Biochemist: The target is a RelE/StbE family addiction module toxin from Parabacteroides: MEIVWSSFATEGLFSILEYVETDFGSRVSQRVYTDIMGYIETLTKFPNLGIHDDIFSTETLEVRYLLCKQNIIYYLIYKETIYLLSIANSNQSSDRIRKVIADYLRLYK

The starting design is an 88-residue minibinder: EFDFDDDEEMRNFVDLMRAVLDSNNRDDMRDFIEMVREVLDDDEDFGLFMRPFANPDDDDLDEEELRERFRRFLRYAVEILEERLAAA

Folding the sequences together gives this model.
Amino acid sequence: MEIVWSSFATEGLFSILEYVETDFGSRVSQRVYTDIMGYIETLTKFPNLGIHDDIFSTETLEVRYLLCKQNIIYYLIYKETIYLLSIANSNQSSDRIRKVIADYLRLYK
Amino acid sequence: EFDFDDDEEMRNFVDLMRAVLDSNNRDDMRDFIEMVREVLDDDEDFGLFMRPFANPDDDDLDEEELRERFRRFLRYAVEILEERLAAA
């Protein structure tokens, strides 16, 4: 399957890597990057690996999430493509994550 | 119910299993079982699937022991899910 990155997911990844590099150094930050990218690679073969999210899913848009240690990856599956909606630390507000997902889903109506 | 909290090194897998069980979504449980069975039958698929769940930070860990340990986790996960599906 093809992977498409939303701007929010890209910004989320960079934010995580930046704070990890600042607090724990470049080697730890590279490991976090490798772990997250490994999860995403696994999704290309096993797209149903994540947990179905009933709040945002519709008949045509299947939204799922994965837990990668302290980070949450939200994605959707549409016409054989995986769209990364959000990558965020689990300490972030769930209301903001929900707003981003809702805004993204409006673009695919 | 089963408790996966005994192994902090596989926390990503434990968290996923807990979420699958807590969802009570029978279709997700069946999909997970089918996916695990495919993974256990193909070493290349197993290696790809294992990477986000069983990737130790310790340089002295034996990769083959880690793969066998994860296989045991996968088989146990299937047993738990099948028992949950049968109980309904």

How does it sit?

Structural biologist: Three binder helices cover target Tyr39, Phe46, Leu49 and Ile51, with salt bridges around the edges. Every structure and binding outcome here is computed, not measured.

Biochemist: The first round is p.Leu48Lys + p.Pro56Arg + p.Asp57Asn. Leu48 lies against target Glu41, Thr42 and Lys45; Pro56 grazes target Arg31, which Asp57 pairs with. Your best estimate for binding?

Structural biologist: Weaker, by this estimate, with no reliable pose. Added positive charge near target Lys45 and Arg31 may be unwelcome, but the edits can't be separated.

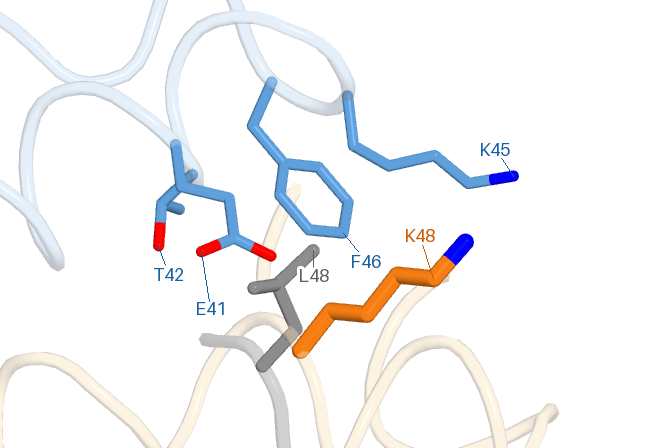
The p.Leu48Lys edit beside target Glu41, Thr42, Lys45 and Phe46, with the old side chain gray, the new orange and target residues blue. Each close-up shows one of several predicted models, with close polar atoms joined by dashes; the text counts only contacts that most of the models share.

Biochemist: Asp31, in helix 2, brushes target Asn48. Briefly: p.Asp31Asn and binding?

Structural biologist: Predicted to improve it, making this the current lead. The contact stays marginal, and binder Asn12 stops packing against target Lys69, so contacts don't explain the gain.

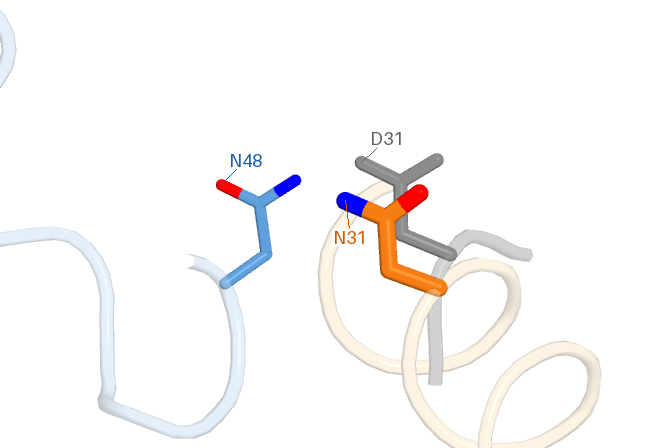
The p.Asp31Asn edit beside target Asn48.

Biochemist: In helix 3, Leu48 retains its contacts and Pro52 rests on target Gly38 and Tyr39. Would ordering p.Leu48Phe + p.Pro52Phe give me a better binder?

Structural biologist: No, a far worse one is predicted, without a dependable pose. Two aromatic rings may crowd the target helix.

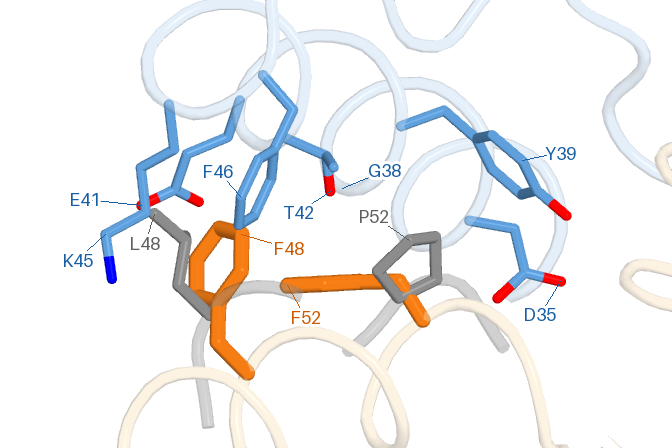
The p.Leu48Phe + p.Pro52Phe edits along the target stretch from Asp35 to Phe46.

Biochemist: Leu16, in helix 1, touches target Leu49. Is binding preserved with p.Leu16Pro?

Structural biologist: No, predicted binding is greatly reduced, and the placement becomes uncertain. Proline lacks a backbone NH and probably disrupts the helix.

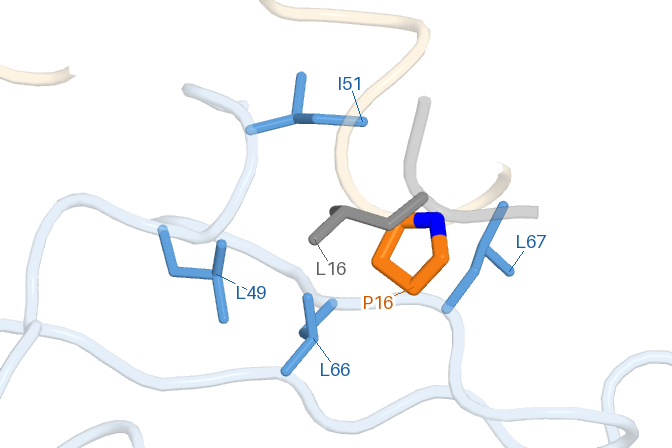
The p.Leu16Pro edit near target Leu49, Ile51, Leu66 and Leu67.

Biochemist: Phe49, in helix 3, covers target Phe46 and Leu49. Would you keep p.Phe49Ile or drop it?

Structural biologist: Drop it; modelled binding suffers. Isoleucine meets target Thr42 and Phe46 but misses Leu49, and binder Phe53 loses target Tyr39. The smaller side chain probably spans this patch poorly.

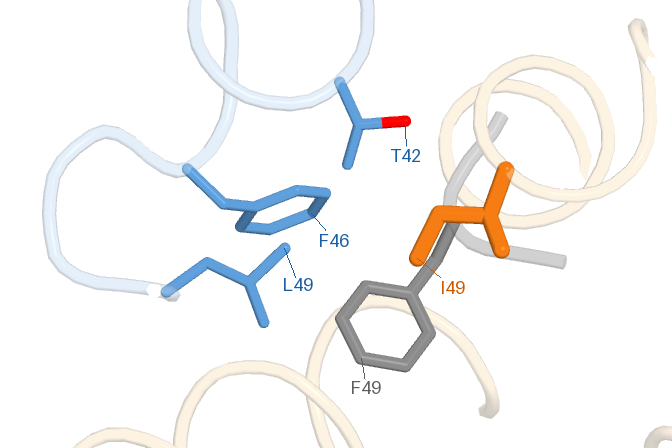
The p.Phe49Ile edit with target Thr42, Phe46 and Leu49.

Biochemist: Val39, in helix 2, also contacts target Phe46. Describe the affinity change from p.Val39Glu.

Structural biologist: Predicted affinity falls sharply, and no convincing pose emerges. Burying a carboxylate against that nonpolar ring is probably costly.

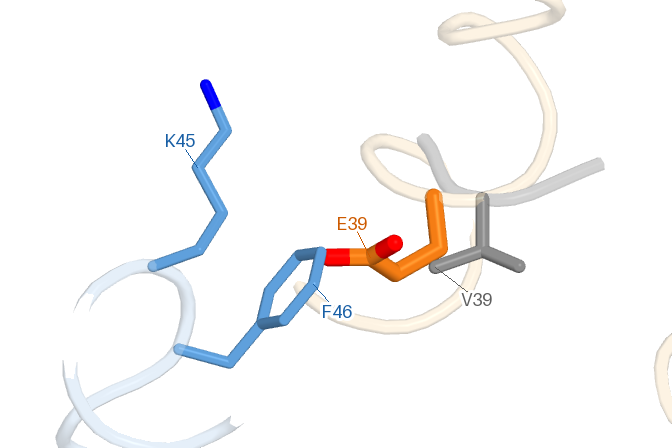
The p.Val39Glu variant laid onto the earlier pose, beside target Lys45 and Phe46.

Biochemist: Leu16 and Leu48 sit as before, while loop residue Asp58 has no lasting target contact. Does p.Leu16Pro + p.Leu48Phe + p.Asp58Phe strengthen, weaken or preserve binding?

Structural biologist: It weakens it greatly, by this estimate, leaving no trustworthy pose. The proline was damaging alone and could account for it.

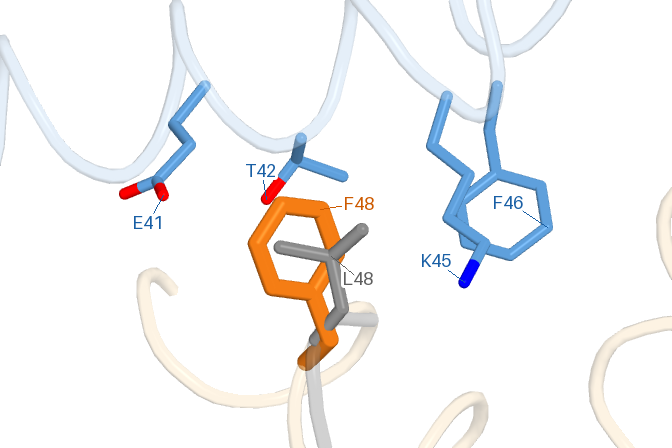
The p.Leu48Phe edit beside target Glu41, Thr42, Lys45 and Phe46.

Biochemist: Asp15, in helix 1, has no consistent target contact; Glu38, in helix 2, skims target Lys45 and Phe46. Briefly: p.Asp15Gln + p.Glu38Gln and binding?

Structural biologist: Predicted to improve it, so both join the current lead. Gln15 packs against target Leu67 and hydrogen-bonds to the Lys69 backbone, a bond binder Asn12 gives up. Gln38 stays peripheral. Glutamine's reach and amide may help at 15, though neither edit is isolated.

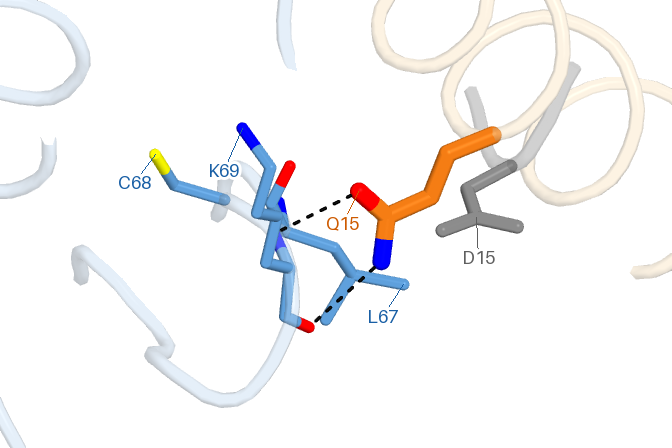
The p.Asp15Gln edit beside target Leu67, Cys68 and Lys69.

Biochemist: Pro52 now rests on target Gly38, Tyr39 and Thr42. Would p.Pro52Thr be a better binder to order?

Structural biologist: Yes, a better one is predicted, and it becomes the current lead. Threonine keeps target Tyr39 and hydrogen-bonds to Thr42, which loses its bond to the binder's Leu48 backbone. A compact side chain with a hydroxyl seems to suit this spot.

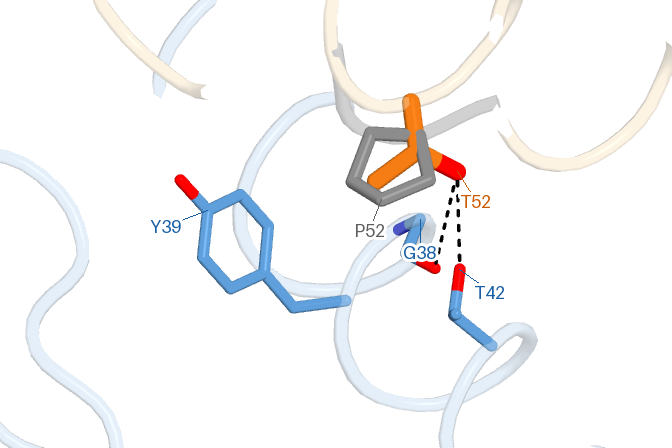
The p.Pro52Thr edit with target Gly38, Tyr39 and Thr42.

Biochemist: Leu16 touches target Leu49. Asp28 bonds to target Arg64 and the His52 backbone, and Asp45 meets target Lys45 and Phe46. Does p.Leu16Trp + p.Asp28Val + p.Asp45Val preserve binding?

Structural biologist: No, it's severely reduced in the prediction, with no clear pose. Valines can't form those two salt bridges, and tryptophan may be too bulky; any could be responsible.

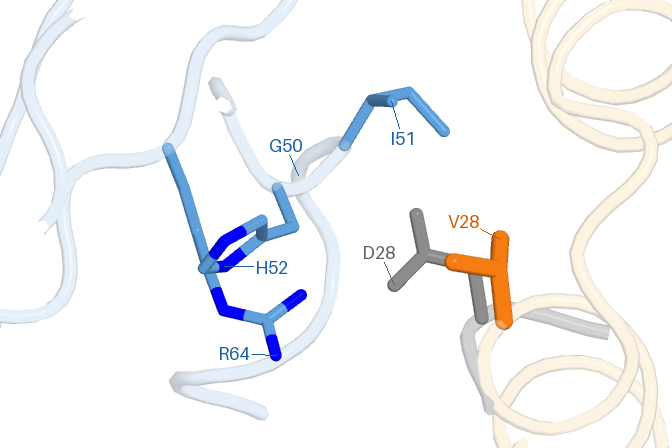
The p.Asp28Val edit near target Gly50, Ile51, His52 and Arg64.

Biochemist: Ser23, in helix 1, just reaches target Ile51. Keep or drop p.Ser23Arg?

Structural biologist: Drop it; predicted binding suffers. Arginine packs against target Ile51 and His52, pairs with Asp54 and bonds to the His52 backbone. But binder Asp28 loses its bond to that backbone, which may outweigh the additions.

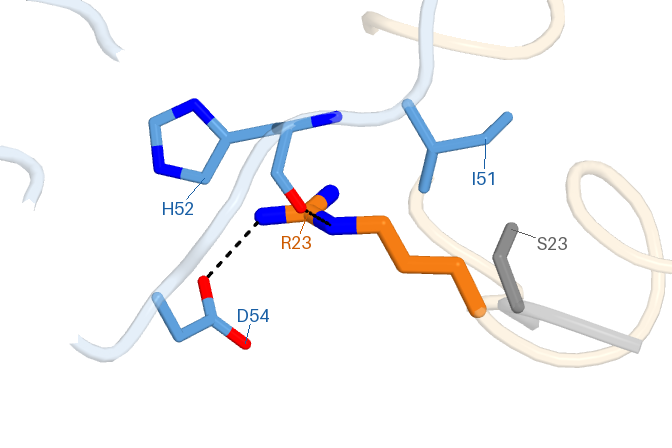
The p.Ser23Arg edit with target Ile51, His52 and Asp54.

Biochemist: Loop residues Phe2 and Asp57 have no stable target contacts in the current lead. How does affinity change with p.Phe2Ile + p.Asp57Glu?

Structural biologist: Predicted affinity holds about steady. Neither replacement engages the target, and the current lead stays.

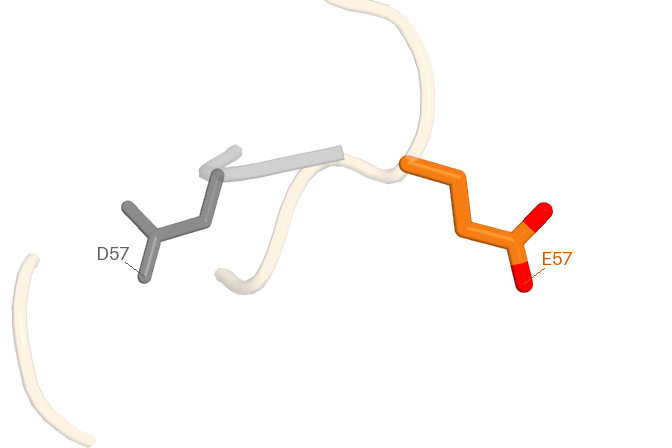
The p.Asp57Glu edit, with the old binder laid onto the new pose and no target residue close enough to draw.

Biochemist: Asn12, in helix 1, leans on target Tyr39, while Asp58 remains unengaged. Your estimate for p.Asn12Gly + p.Asp58Pro?

Structural biologist: Binding is roughly preserved, by this estimate. Glycine hardly reaches target Tyr39 and proline makes no lasting contact, so the Asn12 contact seems dispensable. Neither is carried forward.

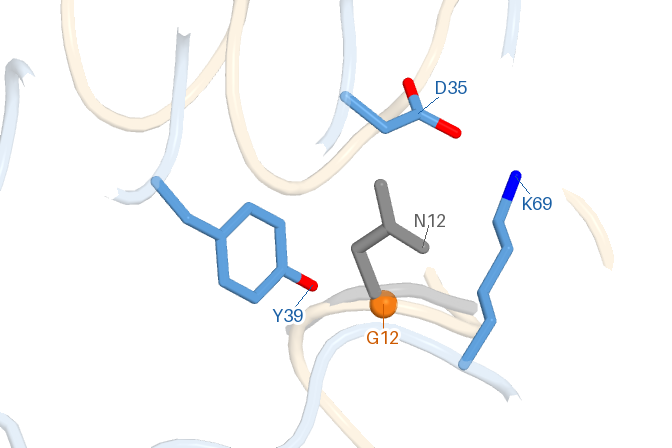
The p.Asn12Gly edit near target Asp35, Tyr39 and Lys69.

Biochemist: Asp28 holds target His52 and Arg64, Phe49 contacts target Thr42 and Phe46, and Arg51 pairs with target Glu41. Briefly: p.Asp28Leu + p.Phe49Gln + p.Arg51His?

Structural biologist: Predicted to impair binding badly, with no credible pose. Two salt bridges and an aromatic contact are disturbed together, so the blame can't be apportioned.

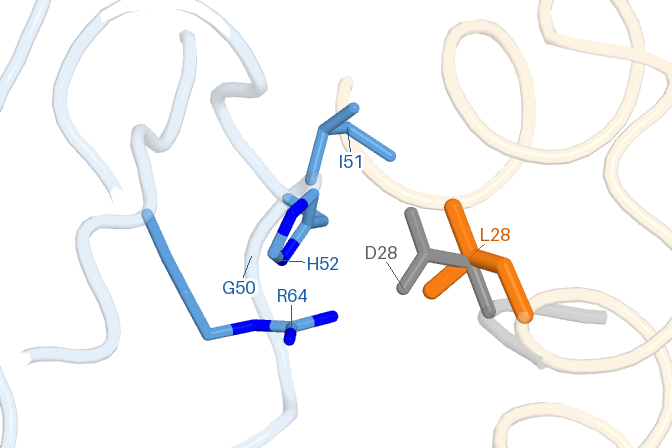
The p.Asp28Leu variant laid onto the earlier pose, near target Gly50, Ile51, His52 and Arg64.

Biochemist: Leu16 touches target Leu49, Met35 in helix 2 touches target Phe46 and Leu49, and Asp57 is unengaged. Would ordering p.Leu16His + p.Met35Ala + p.Asp57Glu get me a better binder?

Structural biologist: Yes, as predicted here, and all three enter the current lead. His16 keeps the packing and adds a hydrogen bond to the target Leu49 backbone. Ala35 retains target Phe46, while binder Phe32 now reaches target Leu49, perhaps using the freed space. Glu57 pairs with target Arg31, which it didn't alongside p.Phe2Ile. No single edit can take the credit.

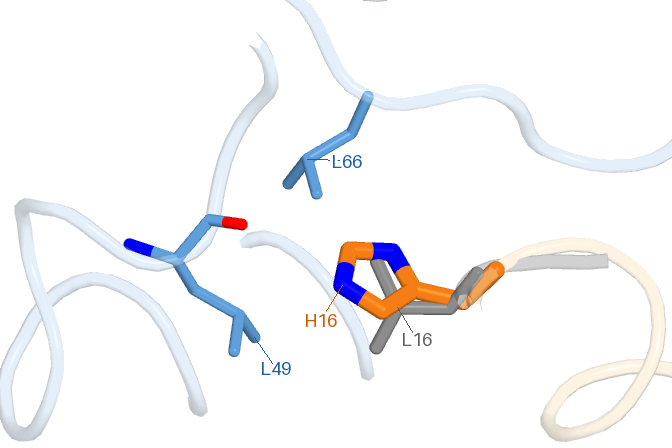
The p.Leu16His edit beside target Leu49 and Leu66.

Biochemist: Asp41, in helix 2, has no persistent target contact. Is binding preserved with p.Asp41Ala?

Structural biologist: Yes, essentially preserved in the model. Alanine doesn't engage the target either, and the current lead stands.

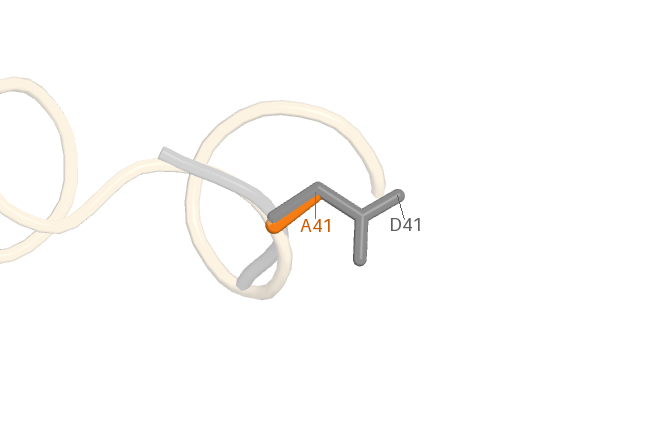
The p.Asp41Ala edit, with no target residue close enough to draw.

Biochemist: Which design is best overall?

Structural biologist: The one carrying p.Asp15Gln + p.Leu16His + p.Asp31Asn + p.Met35Ala + p.Glu38Gln + p.Pro52Thr + p.Asp57Glu. It is predicted to bind far better than the start, with a confidently modelled interface: EFDFDDDEEMRNFVQHMRAVLDSNNRDDMRNFIEAVRQVLDDDEDFGLFMRTFANPEDDDLDEEELRERFRRFLRYAVEILEERLAAA

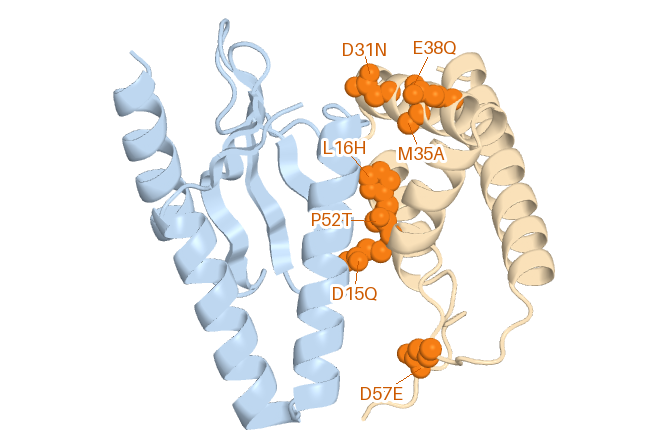
The final complex, target pale blue and binder pale orange, with side chains that differ from the start as orange spheres.

Biochemist: What does this target want from a binder?

Structural biologist: The predictions favor nonpolar cover for target Phe46 and Leu49, notably binder Val39 and aromatic Phe49, with Leu48 alongside. Around that, they favor hydrogen bonders: Thr52 for target Thr42 and, on evidence from combined edits, Gln15 and His16 for the target backbone. Acids at binder 28, 45 and 57 face target Arg64, Lys45 and Arg31, though none is assessed alone. They disfavor proline at binder 16, glutamate at 39, isoleucine at 49, arginine at 23 and, less certainly, bulky rings at 48 and 52. Extra contacts may not pay when they displace an existing hydrogen bond.